The target was an ESAT-6-like protein from Lachnospiraceae. Its site was a long, mostly helical surface where aliphatic and aromatic side chains lay among charged ones, and the binder was a 78-residue minibinder of two helices. Every structure and binding outcome here came from computation, not experiment.

The target sequence was: MGQYVGVDVQVLKNDLDELKESIAALKKTFGQTSSSVESLKSKWKGEAAIQFMNYFAQETQMYEQMIVELELLQEKFAQSQKDYATAKNELRRLVDDFRV

The starting design was: DEDEEDEEVEKIIEKFDEFFKEIEELIKFLPRRAKSSGNEEDRKEIRVRAKKLKKLFYKRKKQERLLKEAKEELEEEE

Folding the sequences together gives this model.
Amino acid sequence: MGQYVGVDVQVLKNDLDELKESIAALKKTFGQTSSSVESLKSKWKGEAAIQFMNYFAQETQMYEQMIVELELLQEKFAQSQKDYATAKNELRRLVDDFRV
Amino acid sequence: DEDEEDEEVEKIIEKFDEFFKEIEELIKFLPRRAKSSGNEEDRKEIRVRAKKLKKLFYKRKKQERLLKEAKEELEEEE
Repeated sequence: MGQYVGVDVQVLKNDLDELKESIAALKKTFGQTSSSVESLKSKWKGEAAIQFMNYFAQETQMYEQMIVELELLQEKFAQSQKDYATAKNELRRLVDDFRV
Repeated sequence: DEDEEDEEVEKIIEKFDEFFKEIEELIKFLPRRAKSSGNEEDRKEIRVRAKKLKKLFYKRKKQERLLKEAKEELEEEE
């Protein structure tokens, strides 16, 4: 019953695609947000501006740490999907050779 | 009255909340999908990374709470 193996491969591929898309979207939107903050920083002065810039720096530090971990996860998922696909194809080839 | 900065700041804060909310959703899915990944070493590393992400997320929520309390305290002195 090969359909169970096919479902597992498709699930792993879908998770990888979703992770890639989410990371790309996060990076794009964060870059746009950072540009907005830089523009605001040049125009906005005072105690509230200082507090906001401290908040932004703390959030940026957290964001950067999380993106690093997500990118490492993405790399590991991609490696696992490639290894699994390679092993599946090799097994199929061995089965085909034996049937001769 | 420079209320334009307040509106722009509020939008930026909302964007950060959306960022971390999306990251939280990814953290919920990853441990469940680790069973589908290749070998045991890869699954272990995925779990370690997911646990580290949960720890960072918790740390961020604590810092957010402390920042909110500090802002409220400053406003009350006036």

Each round edited the parent, meaning the best design so far, which at first was the starting design. Edited positions always belong to the binder, and the residues they touch to the target.

Round 1 changed E to G at position 5 and I to M at position 13. E5 had rested against target L40 and W44, and I13 against Y55. The edits seemed to leave predicted affinity where it was, and the parent stayed. G5 made no lasting contact and M13 only grazed F52, suggesting that neither original contact was essential.

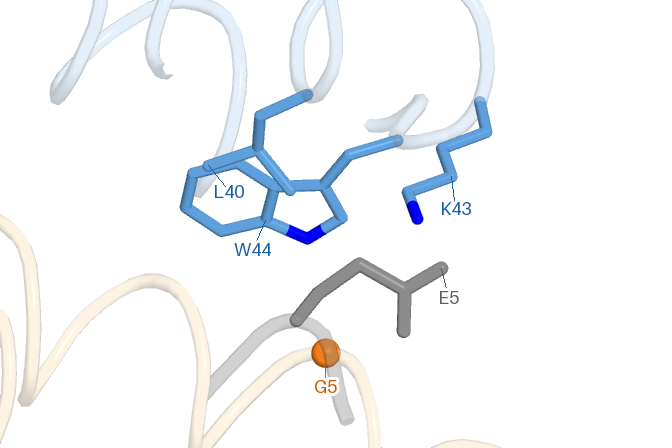
E to G at position 5 beside target L40, K43 and W44, with the old side chain gray, the new orange and the target's residues blue. Dashes in these pictures mark polar contacts in a single prediction; the text follows the consensus of the predictions, so the two can differ.

Round 2 changed I to Y at position 12, which had touched target T33, V37 and F52, and L to W at position 67, which had touched Y55. With these in the sequence, computed affinity was about the same, so they were dropped. Y12 added S36 and L40, and W67 added Q51 and F52. Lost contacts at binder I13 and F20 may have offset the broader coverage.

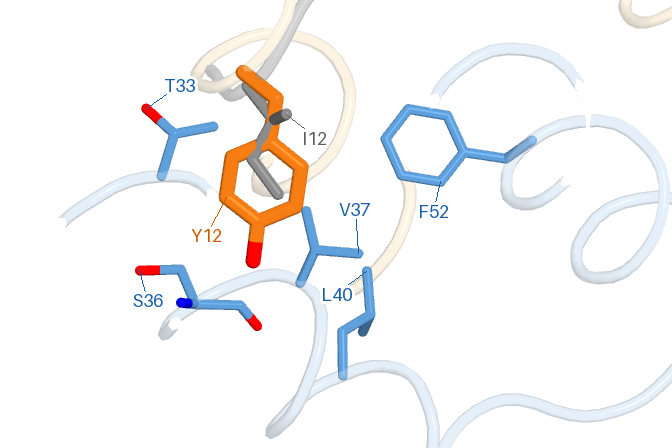
I to Y at position 12, with target T33, S36, V37, L40 and F52.

Round 3 changed E to M at position 22 and K to R at position 71. E22 had lain on target L26, while K71 had brushed Q51. The modelled binder became neither clearly tighter nor weaker, and the parent stood. Its pose was too uncertain to interpret.

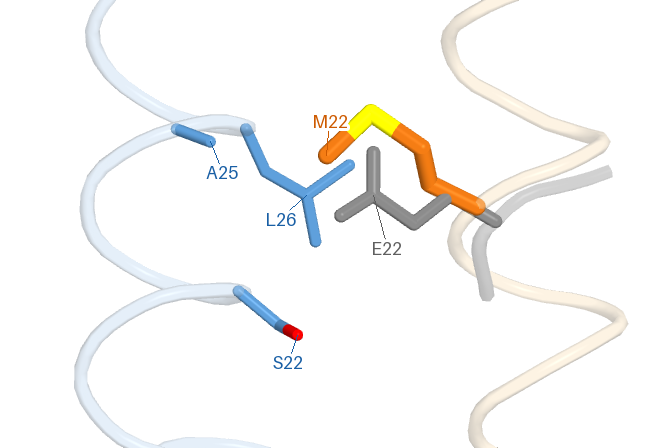
E to M at position 22, near target S22, A25 and L26.

Round 4 changed F to V at position 19, R to I at position 49 and L to Y at position 56. F19 had covered target L26, T29, F30 and T33, R49 had formed a salt bridge with E69, and L56 had met Q65 and M66. The prediction was unfavorable, and the set was discarded. No reliable pose emerged, but losing a buried ring, losing a charge pair or crowding at position 56 could each have contributed.

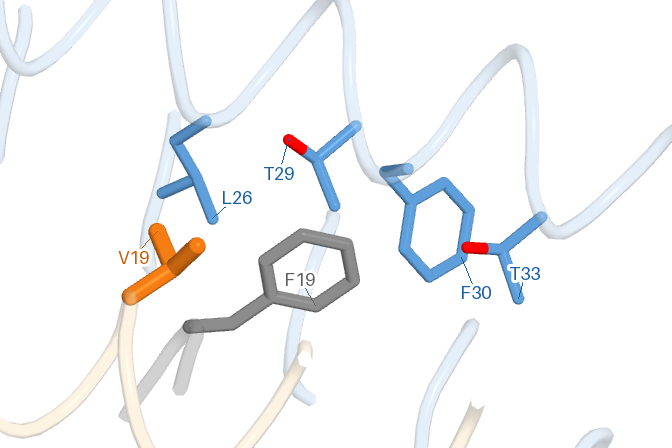
F to V at position 19, among target L26, T29, F30 and T33.

Round 5 tried I to L at position 13, L to Y at position 30 and R to Q at position 60. I13 had touched target Y55, L30 had touched L73 and F77, and R60 had paired with E59 beside M62. Modelled binding held steady, as did the parent. L13 met F52, Y30 hydrogen-bonded to the backbone of D15 and L19, and Q60 lay on M66. These gains perhaps balanced the lost salt bridge.

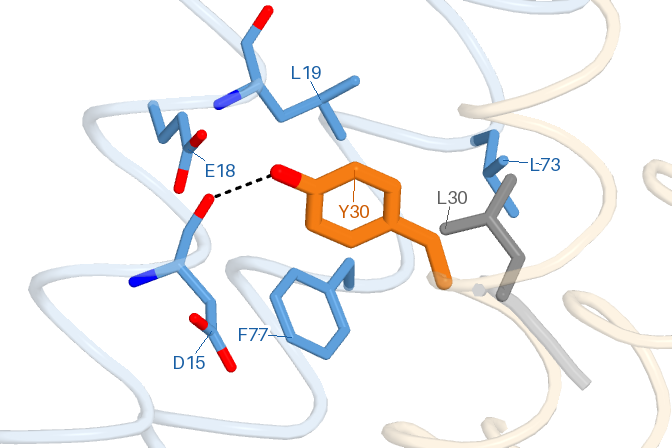
L to Y at position 30, with target D15, E18, L19, L73 and F77.

Round 6 changed I to M at position 23, L to A at position 67 and L to D at position 74. I23 had contacted target M66 and L67 had contacted Y55, while L74 had skimmed E47 and Q51. Predicted affinity appeared to stay put, and nothing was kept. Without a dependable pose, this was weak evidence of tolerance.

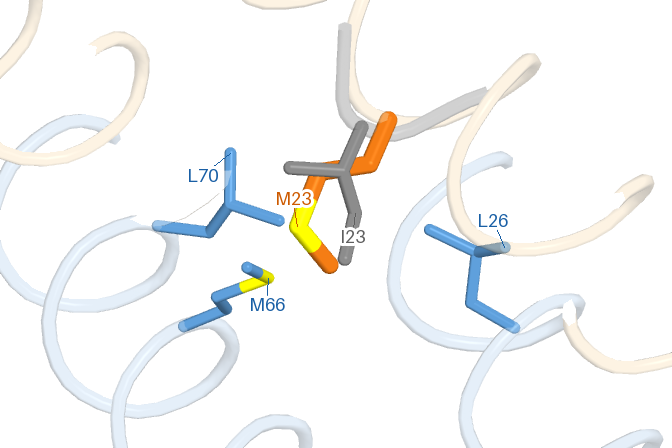
I to M at position 23, near target L26, M66 and L70.

Round 7 changed three leucines: L to A at position 26, L to S at position 30 and L to K at position 67. The first had touched target L19, S22 and L70, the second L73 and F77, and the third Y55. With all three replaced, computed affinity was lower, and the parent remained. The pose was unresolved, but removing so much nonpolar packing was a plausible cause.

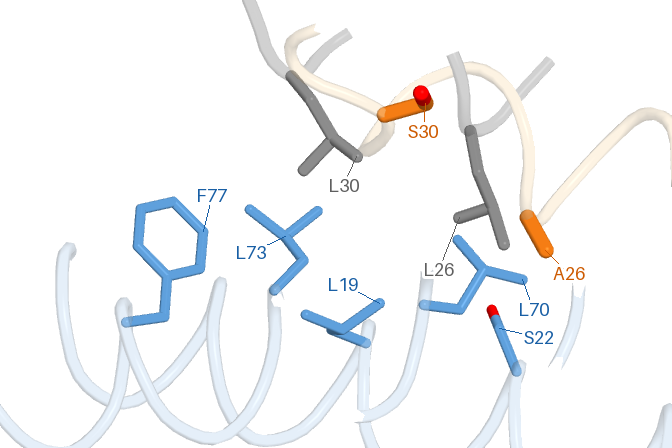
L to A at position 26 and L to S at position 30, with target L19, S22, L70, L73 and F77.

Round 8 changed F to E at position 20, which had packed against target M62, Y63 and M66, and E to Q at position 45, which had paired with K76. The binder was predicted to be about as tight as before, and the edits were set aside. Both new residues made only glancing contact. Binder F16 and F19 picked up target Y63, possibly compensating for the missing ring.

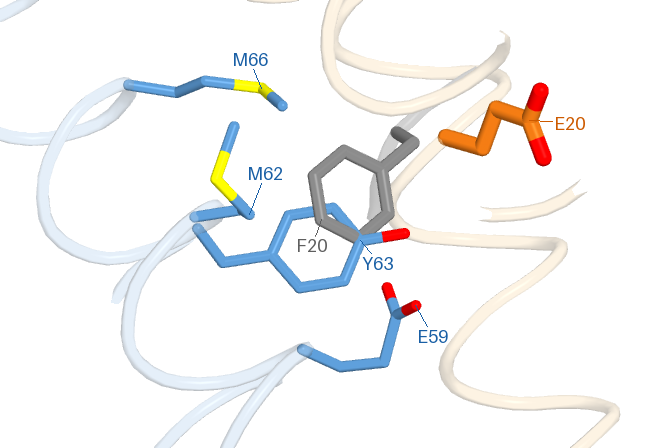
F to E at position 20, beside target E59, M62, Y63 and M66.

Round 9 changed E to F at position 64 and A to L at position 70, where neither old residue had held a steady contact. The prediction was strongly favorable, and this design became the parent. F64 packed on target F56 and L70 on F52, while contacts along the first helix shifted. Together the two hydrophobic side chains probably extended the interface over the target's aromatic patch.

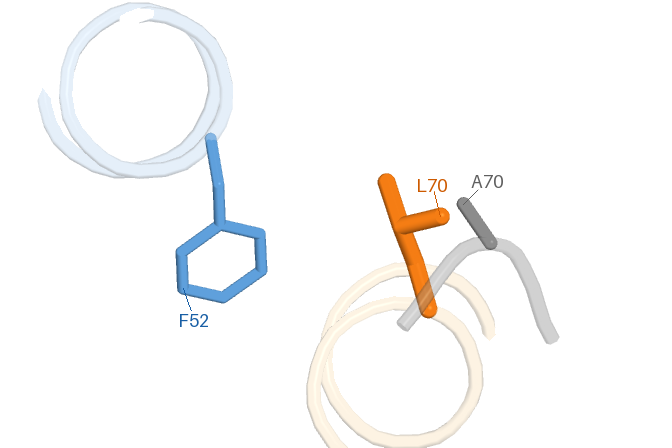
A to L at position 70 beside target F52, with the old binder laid onto the new pose.

Round 10 tried L to Y at position 56, R to K at position 60 and F to I at position 64. L56 had touched target Q65, R60 had bridged to E59 while lying along M62, Y63 and M66, and F64 had touched F56. Modelled binding dropped sharply, so the parent stayed. No trustworthy pose explained the fall. Tyrosine at position 56 had also featured in round 4, making it a suspect, though it was never tested alone.

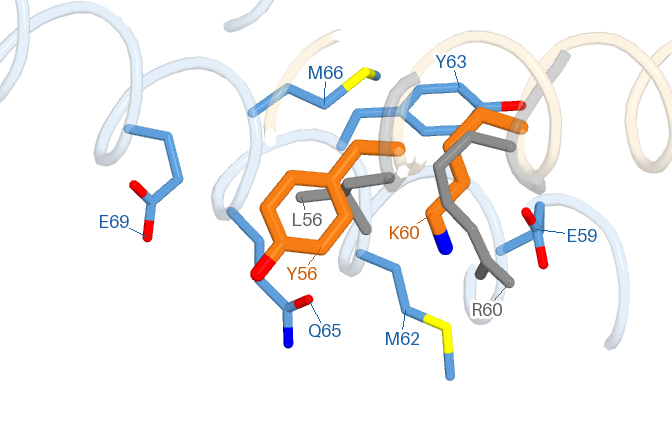
R to K at position 60 and L to Y at position 56, laid onto the parent's pose, with target E59, M62, Y63, Q65, M66 and E69.

Round 11 changed F to W at position 29, which had touched target D15, and K to I at position 71, which now touched F52. The pair appeared to raise predicted affinity and was carried forward. W29 spread across D15, E18 and L19, and I71 met both A48 and F52. The larger ring likely buried more surface, and isoleucine may have suited its nonpolar neighbours better than a charged side chain.

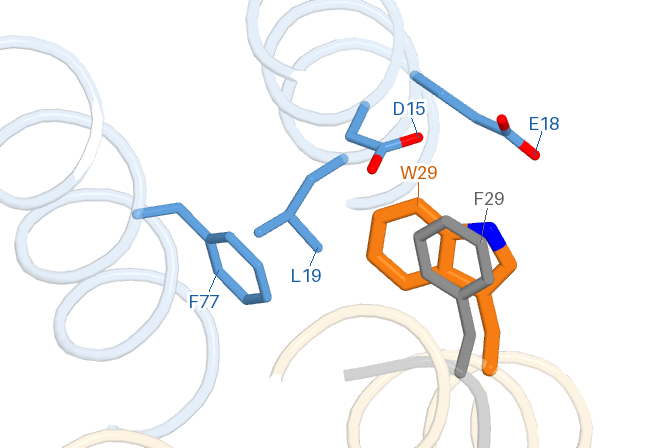
F to W at position 29, with target D15, E18, L19 and F77.

Round 12 changed E to I at position 5, S to K at position 36 and S to M at position 37. E5 had lain against target K43, S36 had grazed V7, and S37 had grazed L12, F77 and S80. With these in place, computed affinity was higher, giving a new parent. I5 packed on K43 and W44, and M37 reached from the loop to F77 and S80, while K36 found no steady partner. Added nonpolar contact may have helped, as may a restored salt bridge from binder D42 to target K76.

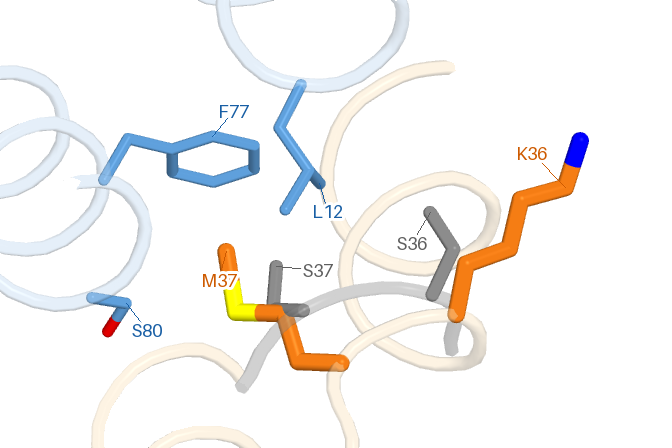
S to M at position 37 and S to K at position 36, near target L12, F77 and S80.

Round 13 changed E to Q at position 45, again the partner of target K76, and L to F at position 74, which had packed on E47 and A48. The modelled binder became no tighter or weaker, and neither edit was retained. Q45 hydrogen-bonded to K76, and F74 kept the leucine's partners. As in round 8, the charge at position 45 looked dispensable.

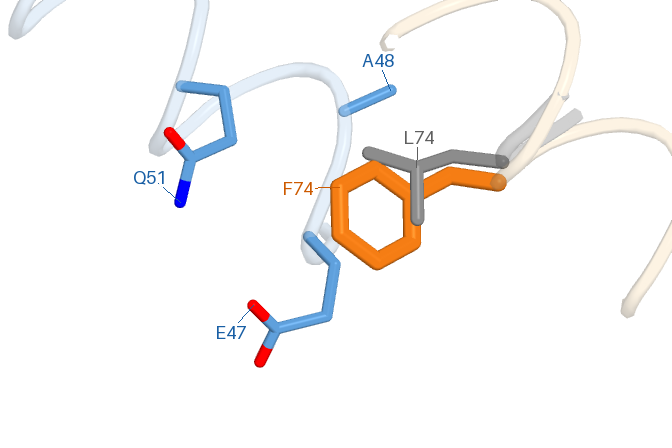
L to F at position 74, beside target E47, A48 and Q51.

Round 14 changed R to L at position 60 and I to V at position 71. R60 had spanned target E59, M62, Y63 and M66, and I71 had touched A48 and F52. The computed effect was unfavorable, and the parent stood. L60 lost the E59 salt bridge and Y63, and V71 lost A48. Shorter reach at either position might account for this, although the starting design had tolerated glutamine at position 60.

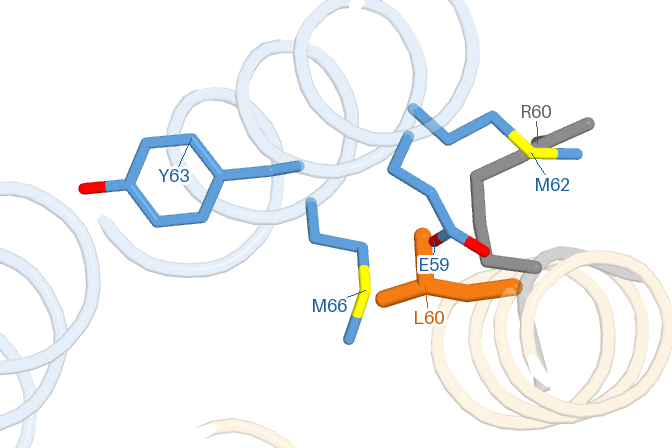
R to L at position 60, with target E59, M62, Y63 and M66.

Round 15 tried F to V at position 16, E to Q at position 22 and A to L at position 50. F16 had touched target T33, F56 and Y63, E22 had touched L26, and A50 had brushed L73. Modelled binding rose, and all three edits entered the parent. V16 kept F56 and Y63, Q22 added a hydrogen bond to T29, and L50 still only brushed L73. The smaller valine may have let the helix settle, since binder V9 gained target F52 and binder I12 gained F56.

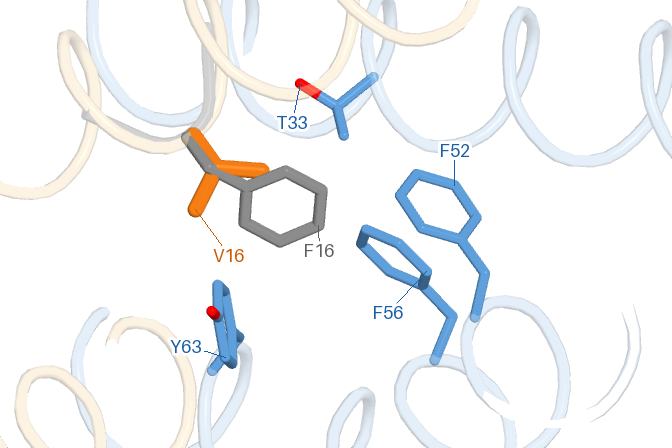
F to V at position 16, among target T33, F52, F56 and Y63.

Round 16 changed K to A at position 15, F to Y at position 20 and I to Q at position 46. K15 had hydrogen-bonded to target Q32, F20 had touched Y63, and I46 had packed on L73, K76 and F77. The edits seemed to leave predicted affinity far lower and were rejected. A15 met T33, Y20 hydrogen-bonded to Y55 and E59, and Q46 retained only L73. Binder V9, I12 and V16 also lost aromatic partners, so the new polar bonds apparently failed to repay the lost packing.

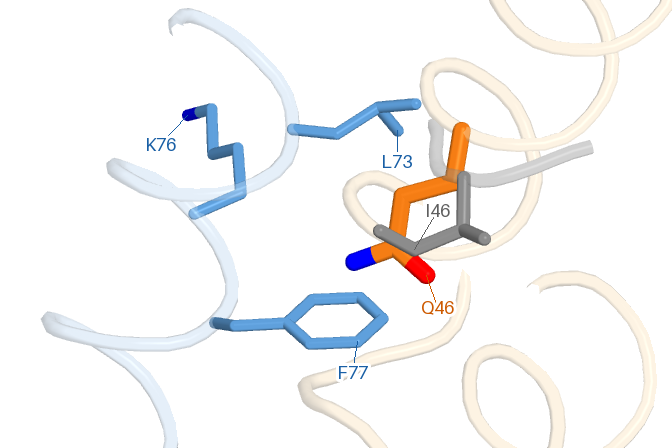
I to Q at position 46, with target L73, K76 and F77.

Round 17 changed Q to I at position 22, which had touched target L26 and bonded to T29, and R to M at position 33, which had touched F77 and paired with D15. With both present, computed affinity was essentially unchanged, and the parent stayed. I22 kept L26, and M33 packed on D15, L16 and F77. Binder K36 took over the salt bridge to D15, perhaps covering the loss.

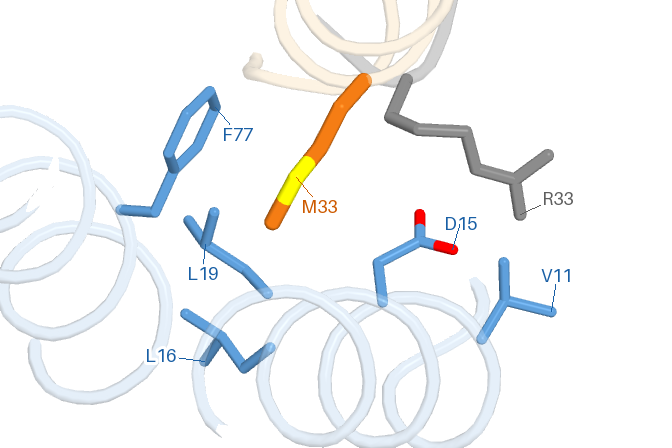
R to M at position 33, near target V11, D15, L16, L19 and F77.

The best design overall came from round 15 and also carried the edits of rounds 9, 11 and 12. It had a confidently modelled interface and was predicted to bind far better than the start.

Its sequence was: DEDEIDEEVEKIIEKVDEFFKQIEELIKWLPRRAKKMGNEEDRKEIRVRLKKLKKLFYKRKKQFRLLKELIEELEEEE

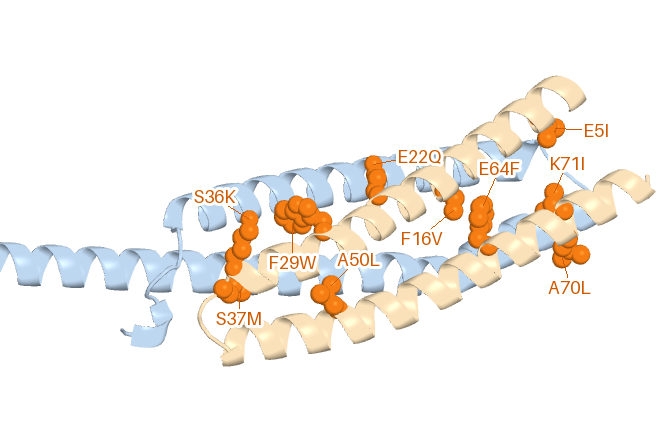
The final complex, with the target pale blue, the binder pale orange and side chains that differ from the start as orange spheres.

The predictions favored hydrophobic coverage along the whole site, above all binder F64 and L70, joined by L67 and I71, around target A48, Q51, F52 and Y55. The first helix met target W44, F52, F56 and Y63 with aliphatic residues at positions 5, 9, 12 and 16. Binder F19, I23, L26 and L53 filled the middle around target L26, M66 and L70, while L30, M37 and I46 gathered on target F77 and a broad ring at position 29 covered target D15 to L19. Binder R49 and R60 supplied long cationic side chains for target E69 and E59, whereas the charges at positions 33 and 45 appeared replaceable.

The predictions disfavored sets of edits that shrank positions 19, 26, 30 or 71, made position 46 polar, put tyrosine at 20 or 56, or replaced F64 or, once F64 was present, R60. Because edits always came in groups, these cautions applied to combinations and not to any single residue. Extra bulk at positions 12, 67 and 74 brought no predicted gain, and the largest came from placing nonpolar side chains where the binder had made no steady contact.